User: Here are the apple allergen Mal d 1 and a 66-residue minibinder. How does the starting design sit?

Target: MGVFTYESETTSVIPPARLFNATALDGDELIAKLAPQAVKSIEILEGDGGVGTVQKIIFGEGSTNGYVKKRIDVIDKDNFVYKYSMIEGDAISETIEKISYETTLVASGSGSIIKRTCHYHTKGDVEINEEHLKASKEKSSHLLKLVENYLLEHQDAYN

Starting binder: NEEKEIKKKIIERLEKIMYELFRLAAFLDNYLISHGKDNDEFYKIIREIFQIMDILQEMIFKLKKQ

Backbone model:
Amino acid sequence: MGVFTYESETTSVIPPARLFNATALDGDELIAKLAPQAVKSIEILEGDGGVGTVQKIIFGEGSTNGYVKKRIDVIDKDNFVYKYSMIEGDAISETIEKISYETTLVASGSGSIIKRTCHYHTKGDVEINEEHLKASKEKSSHLLKLVENYLLEHQDAYN
Amino acid sequence: NEEKEIKKKIIERLEKIMYELFRLAAFLDNYLISHGKDNDEFYKIIREIFQIMDILQEMIFKLKKQ
Repeated sequence: MGVFTYESETTSVIPPARLFNATALDGDELIAKLAPQAVKSIEILEGDGGVGTVQKIIFGEGSTNGYVKKRIDVIDKDNFVYKYSMIEGDAISETIEKISYETTLVASGSGSIIKRTCHYHTKGDVEINEEHLKASKEKSSHLLKLVENYLLEHQDAYN
Repeated sequence: NEEKEIKKKIIERLEKIMYELFRLAAFLDNYLISHGKDNDEFYKIIREIFQIMDILQEMIFKLKKQ
């Protein structure tokens, strides 16, 4: 049993409250709208959308039948903290028990700093491939850019 | 007008290109997951695909802002 931790930081021109609304509170539905090739559908299996909710996210047509079950662990609107876990699906294996994610948004000028921590909970002495992490980071960065551009194009959304 | 229509057509083509690039990245990712084996070269290709998609998305954003 082990935990590998990967931390990253990026910036956005969107203020933290608005960015939190779009990425944490409505993020999966917004991504399904903006990038249907990434997310085909979302099914709530348990809960009402708040803490404890389990969702089954079906990946889009570019994926060969992939899915993930996501559990929402923390929603802290006052401090802009959002935590969730991938508990089942393509990334969960004989060597990976769970992947948990933590995002904190901090005000920076008129925009935000996005602090993200990823915890890989491993079954034994497993080495996480650095190139896989870099690829995952680039995907996340791209999806954030889609959200940013949407927010800039729709000034009345998620205020 | 004619300029607005050509911008719309360019955006549509760029979006189609991004869609196919995402599918390629997803295909490679699924291969790596299904075979349970790491391949650094394929991960680097996936990373580069998303970098290209970032460039295309920026082109689209700029065209919409006009």

Reply: The binder's second helix lies along a target helix, from Tyr43 against target Glu131 and His132, through Phe50 against Glu138, Lys139 and His142, to Phe61 against Asn149, Leu152 and Glu153. Its first helix meets target loops around Gln37 and Glu61. All structures and outcomes here are computed, so experiments might show something different.

User: Taking that as the baseline, what happens to affinity with Phe22→Glu?

Reply: Predicted affinity falls. In the binder's first helix, Phe22 rests against target Gln37 and Ala38. Glutamate keeps Gln37 and hydrogen-bonds to target His142 but loses Ala38. The new bond probably cannot replace the ring's nonpolar surface.

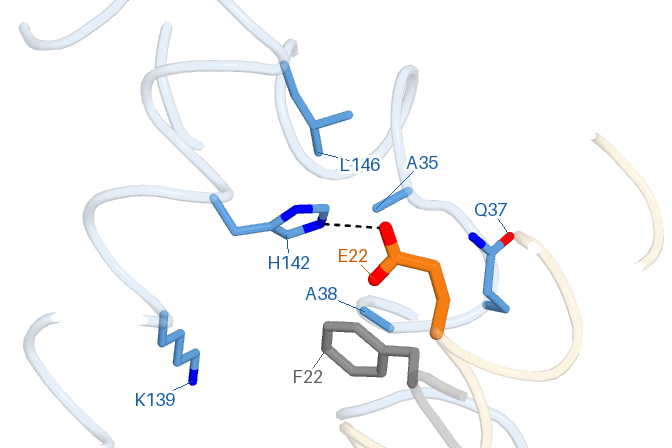
Phe22→Glu near target Gln37, Ala38 and His142, with the old side chain gray, the new one orange and target residues blue. Here and below, any dashes link polar atoms that lie close in one sampled model; the text follows the consensus of the predictions, so the two can differ.

User: Is Gln57→Phe beneficial, detrimental or neutral?

Reply: Detrimental, by prediction. This second-helix glutamine touches target Leu146, and the ring adds Lys145 and Asn149. However, binder Phe61 loses target Leu152 and Glu153, suggesting that the bulk unsettles its neighbors.

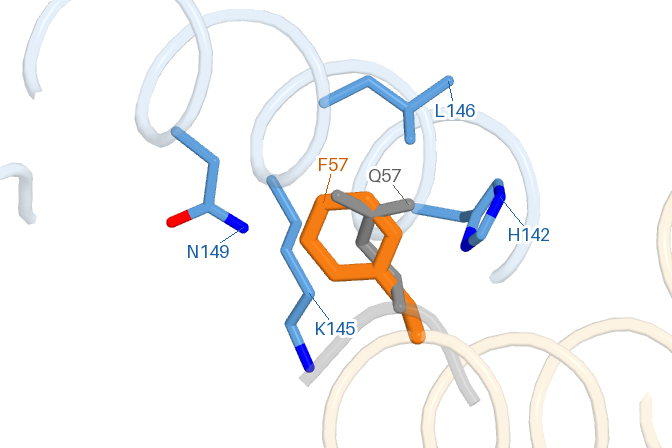
Gln57→Phe beside target Lys145, Leu146 and Asn149.

User: Tighter or looser after Tyr19→Leu with Ala26→Ile?

Reply: Much looser in the model. Leu19 still meets target Gln37 but cannot make tyrosine's hydrogen bond to Glu61. Ala26 only grazes target Gly62 and Ser63, and isoleucine grazes Gln37 instead. Either first-helix swap could be responsible.

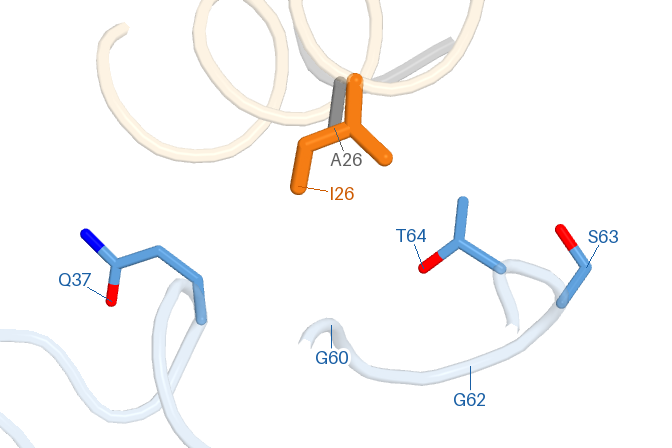
Ala26→Ile near target Gln37, Gly62 and Ser63.

User: Does Met18→Glu make a better, worse or equivalent binder?

Reply: A better one, as predicted, and it becomes the baseline. In the first helix, methionine hardly reaches target His142 and Leu146. Glutamate sits against His142 and hydrogen-bonds to it, plausibly giving the histidine a polar partner at little cost in packing. Binder Gln57 also gains a hydrogen bond to target Asn149.

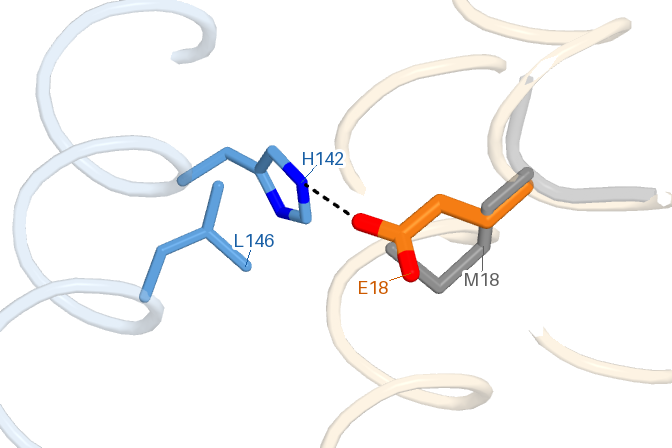
Met18→Glu beside target His142 and Leu146.

User: Is the Asp54→Ser variant stronger or weaker than the baseline?

Reply: Neither; its computed binding is equivalent, so Asp54 stays. This second-helix aspartate hydrogen-bonds to target His142 and touches Lys145, but lies near the like-charged Glu138. Serine gives up both the bond and the repulsion, which may cancel out.

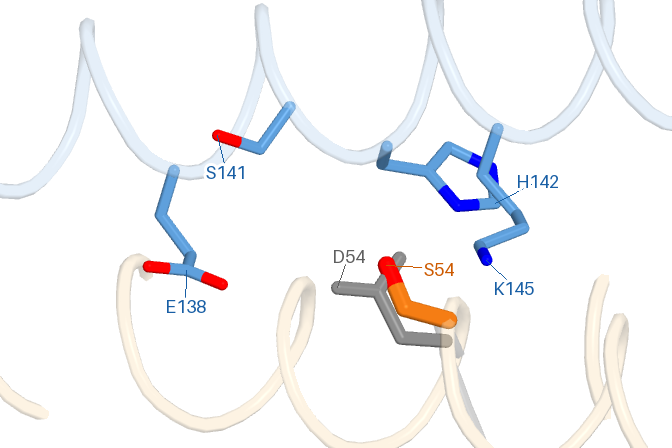
Asp54→Ser among target Glu138, His142 and Lys145.

User: Briefly, Ile46→Gln and binding?

Reply: The swap is expected to impair it. Ile46, in the second helix, presses on target Ala135, which glutamine only brushes. Alanine's methyl group likely suits a nonpolar partner better than an amide.

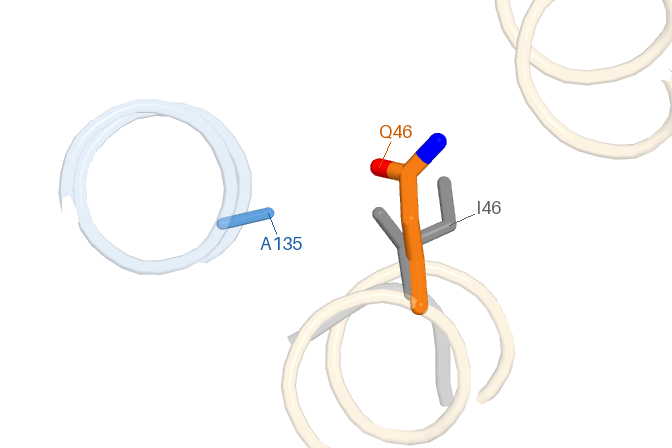
Ile46→Gln opposite target Ala135.

User: How does affinity respond to Asp40→Lys?

Reply: It holds steady in the prediction. Early in the second helix, lysine keeps aspartate's contact with target Glu131 but drops its hydrogen bond to Asn129. The backbone of binder Lys37 bonds to Asn129 instead, perhaps compensating.

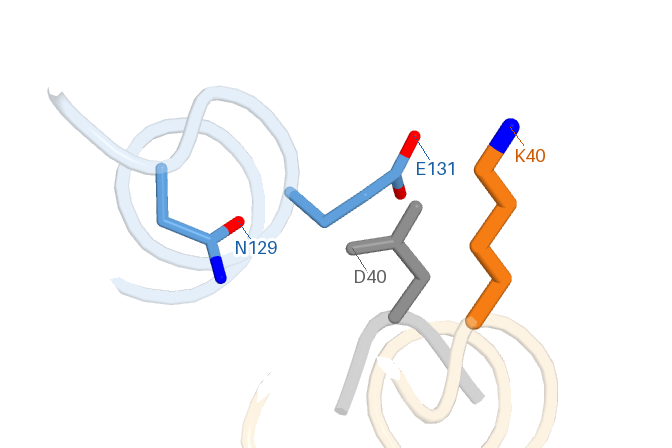
Asp40→Lys near target Asn129 and Glu131.

User: Which label fits Lys64→Gln: beneficial, detrimental or neutral?

Reply: The modelled effect is detrimental. Near the binder's C-terminus, Lys64 forms a salt bridge with target Glu153. Glutamine keeps the contact without the charge, so the attraction appears to matter.

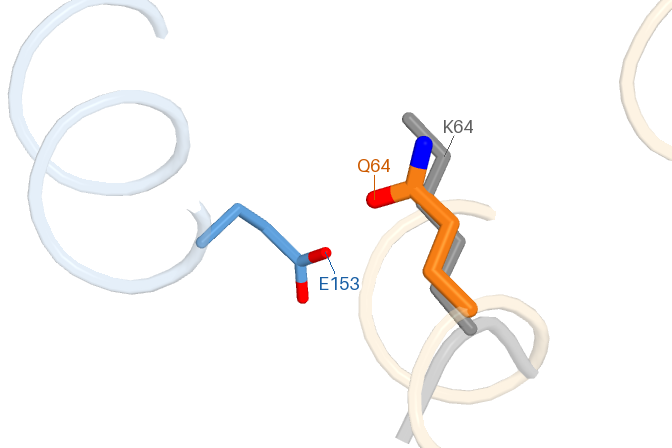
Lys64→Gln beside target Glu153.

User: Do Tyr19→Arg and Asp54→Glu together tighten or loosen binding?

Reply: They are predicted to loosen it. Arg19 touches target Gln37, as tyrosine does. Glu54 loses target His142 and Lys145 while staying near Glu138. Unlike serine, it keeps the repulsion without the bond, a possible cause, though the arginine may also contribute.

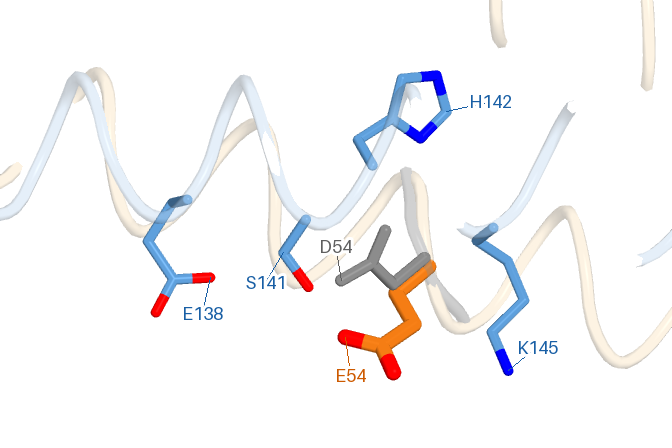
Asp54→Glu near target Glu138, His142 and Lys145.

User: Evaluate Asp40→Asn: better, worse or equivalent?

Reply: Equivalent, the model says. Asparagine preserves the hydrogen bond to target Asn129 and the contact with Glu131. With lysine also tolerated, charge seems unimportant here.

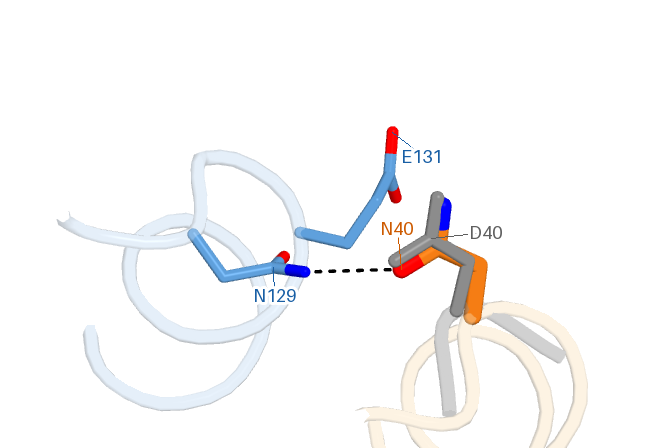
Asp40→Asn beside target Asn129 and Glu131.

User: Is a variant with Phe22→Pro and Gln57→Gly stronger or weaker?

Reply: Far weaker, by prediction. Pro22 keeps target Gln37 but loses Ala38, while Gly57 gives up Lys145, Leu146 and Asn149. Binder Glu18's bond to target His142 also disappears. Both replacements tend to destabilize helices, but their effects cannot be separated.

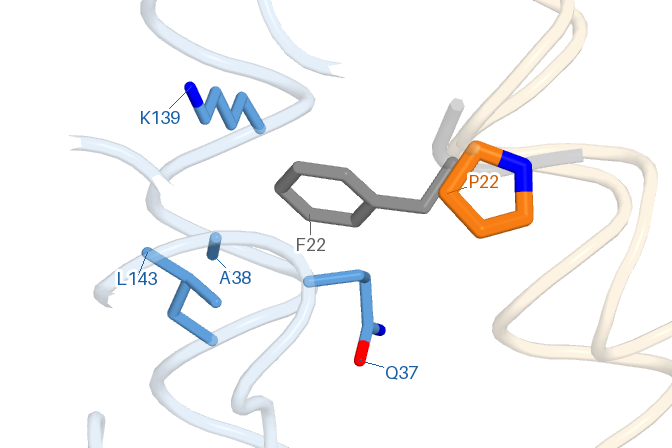
Phe22→Pro near target Gln37 and Ala38.

User: In short, what do Arg23→Ala and Asn30→His do to binding?

Reply: They have no clear predicted effect. In the first helix, Ala23 loses arginine's salt bridge to target Glu61. His30 stays against target Ser63 and, like asparagine, hydrogen-bonds to Thr64, here through the target's backbone. Binder Phe22 gains contacts with target Ala35 and Leu143, possibly offsetting the loss.

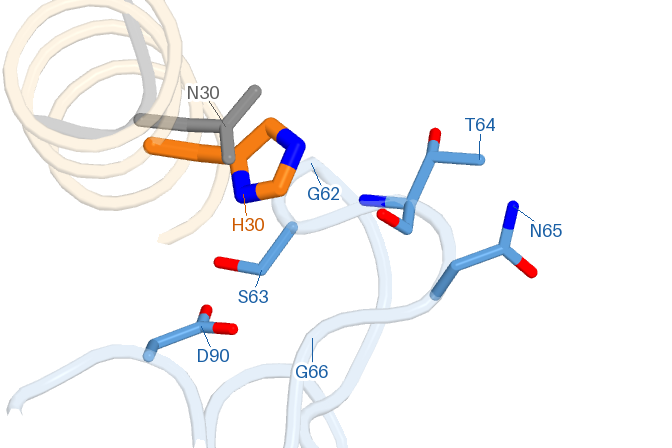
Asn30→His near target Ser63 and Thr64.

User: What happens to affinity with Arg23→Tyr?

Reply: Computed affinity holds steady. Tyrosine trades the salt bridge for packing against target Glu61 and Gly62, so that charge pair looks dispensable.

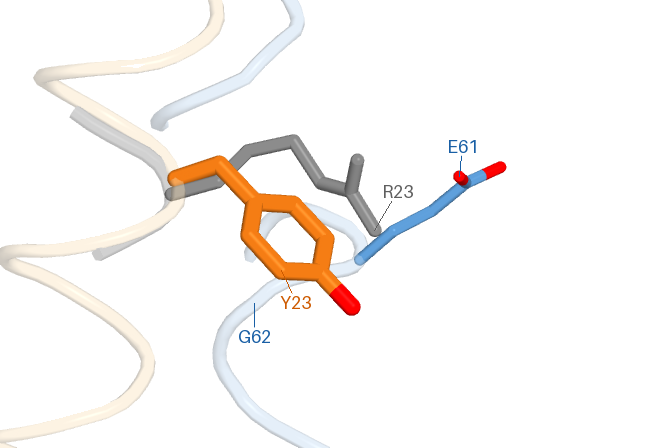
Arg23→Tyr beside target Glu61 and Gly62.

User: Asp29→Asn with Phe50→Val: beneficial, detrimental or neutral?

Reply: Strongly detrimental in the prediction, and the model cannot place this variant reliably, so its contacts are unknown. In the baseline, first-helix Asp29 just grazes target His132, whereas Phe50 spans Glu138, Lys139 and His142. Losing that central ring is the likelier cause, though neither swap is tested alone.

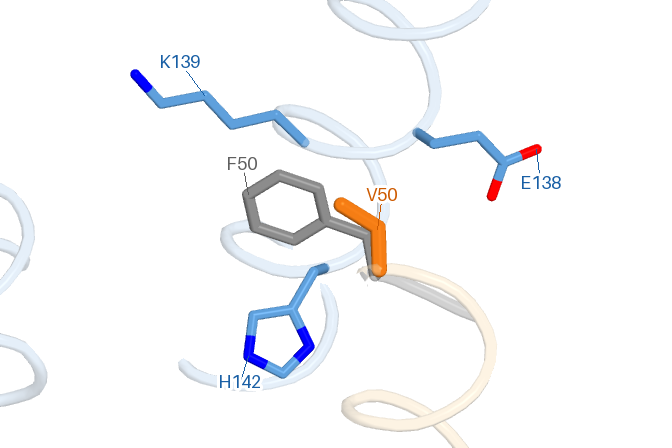
Phe50→Val near target Glu138, Lys139 and His142, with the variant laid onto the earlier design's pose.

User: Tighter or looser with Glu58→Asp and Lys65→Met?

Reply: Tighter, as modelled, and both swaps join the baseline. In the second helix, Asp58 retains glutamate's salt bridge to target Lys145. Lys65 has no stable contact, whereas methionine lies against target Glu153. That added packing may help, but the gain belongs to the pair.

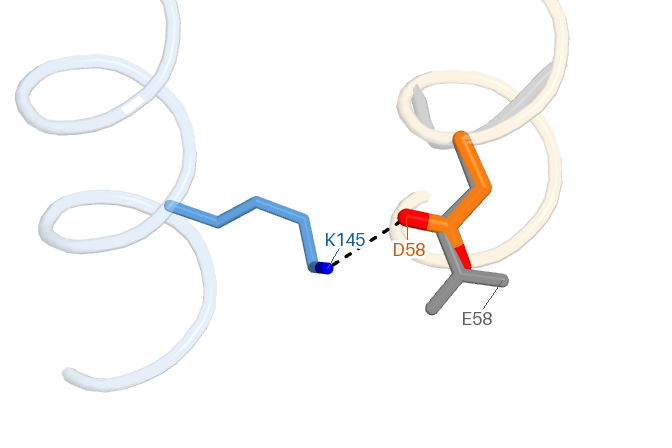
Glu58→Asp opposite target Lys145.

User: Is the binder better, worse or equivalent with His35→Arg?

Reply: It is predicted to be equivalent. At this end of the first helix, neither side chain makes lasting contact with the target.

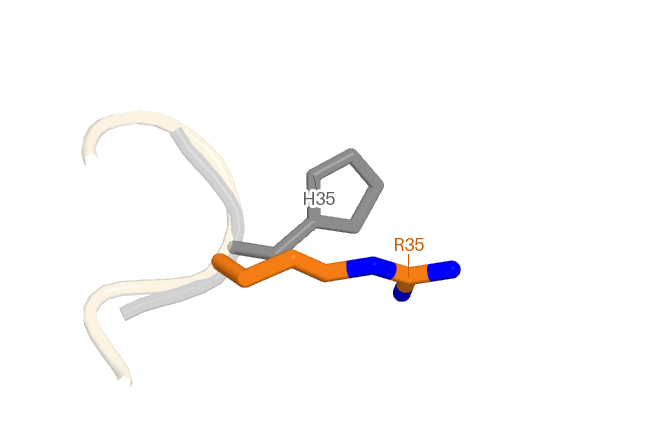
His35→Arg, with no target residue close enough to draw.

User: Stronger or weaker than the baseline with Gln57→Asn?

Reply: Weaker, according to the model. Glutamine lies against target Lys145 and Leu146 and hydrogen-bonds to Asn149. Asparagine, one carbon shorter, only skims them. Since phenylalanine also fares worse, the site seems to need reach without bulk.

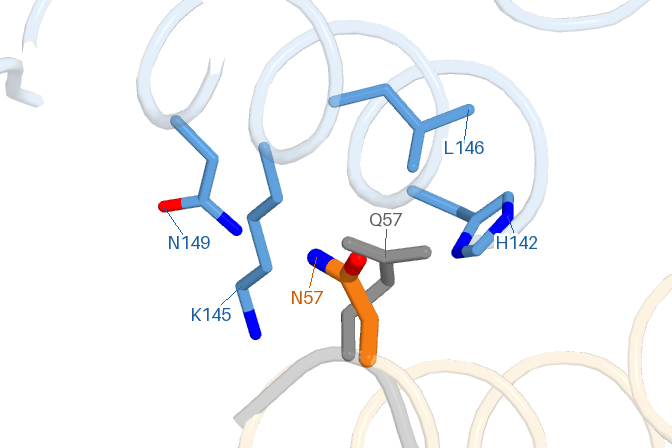
Gln57→Asn near target Lys145, Leu146 and Asn149.

User: Briefly, Arg23→Lys and binding?

Reply: No effect is predicted. In this baseline, arginine simply touches target Glu61. Lysine adds a salt bridge to it, but again that pairing seems to count for little.

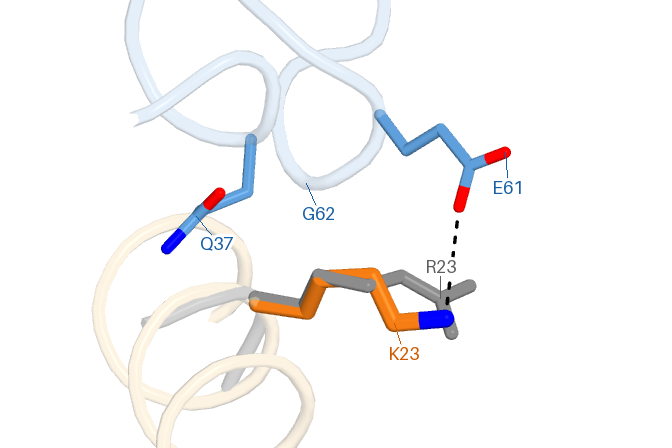
Arg23→Lys near target Glu61 and Gly62.

User: What happens to affinity when Arg23→Lys is combined with Arg47→Glu?

Reply: Predicted affinity holds steady. Lys23 again pairs with target Glu61. In the second helix, Glu47 replaces arginine's salt bridge to target Glu131 with a like-charge approach, though it still touches Lys134 and Glu138 and adds Ala135. Binder Asp38 gains a hydrogen bond to target Asn129. The contacts do not fully explain why the charge reversal is tolerated.

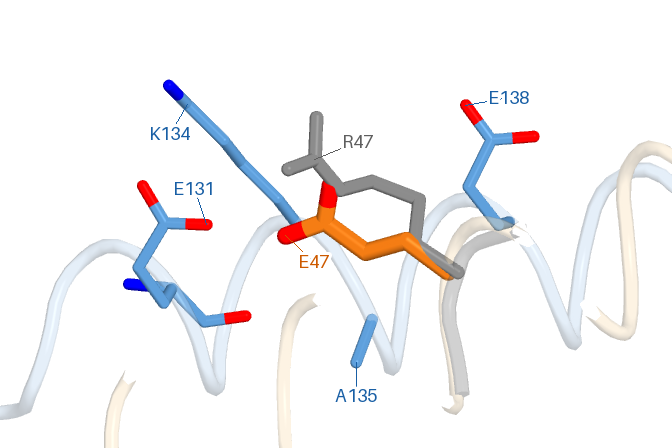
Arg47→Glu among target Glu131, Lys134, Ala135 and Glu138.

User: Which design comes out best across these rounds?

Reply: The one carrying Met18→Glu, Glu58→Asp and Lys65→Met. It is predicted to bind better than the start, with a confidently modelled interface.

Final binder: NEEKEIKKKIIERLEKIEYELFRLAAFLDNYLISHGKDNDEFYKIIREIFQIMDILQDMIFKLKMQ

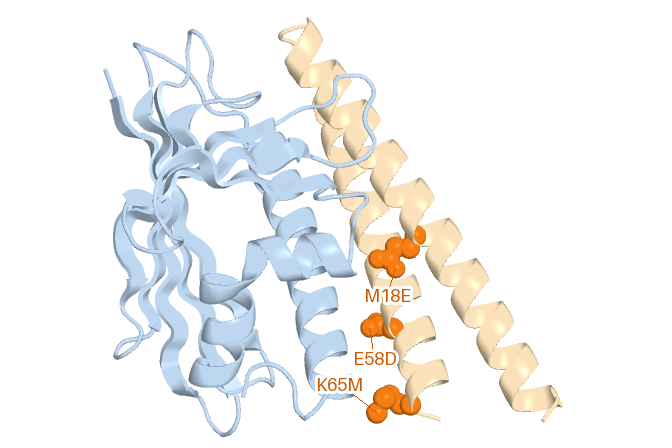
The final complex, with the target pale blue, the binder pale orange and side chains that differ from the start as orange spheres.

User: What does this target want from a binder?

Reply: The predictions favor nonpolar packing with well-placed polar partners. On the binder, that means an aromatic ring at 22 against target Gln37 and Ala38, and a nonpolar side chain at 46 against Ala135. They also favor glutamate at 18 for target His142, glutamine at 57 for Leu146 and Asn149, and a positive charge at 64 for Glu153.

Binder Asp58 and Met65 are favored as a pair. Tyr19 and Phe50 look worth keeping, though that evidence comes from combined swaps, while Tyr43 and Phe61 make broad contacts but are untested. Positions 23, 35 and 40 tolerate the replacements tried.

The predictions argue against swapping the nonpolar residues at 22 and 46 for polar ones, shortening or enlarging 57, and removing the charge at 64. More tentatively, they disfavor glutamate at 54, near target Glu138, and proline or glycine within the contacting helices.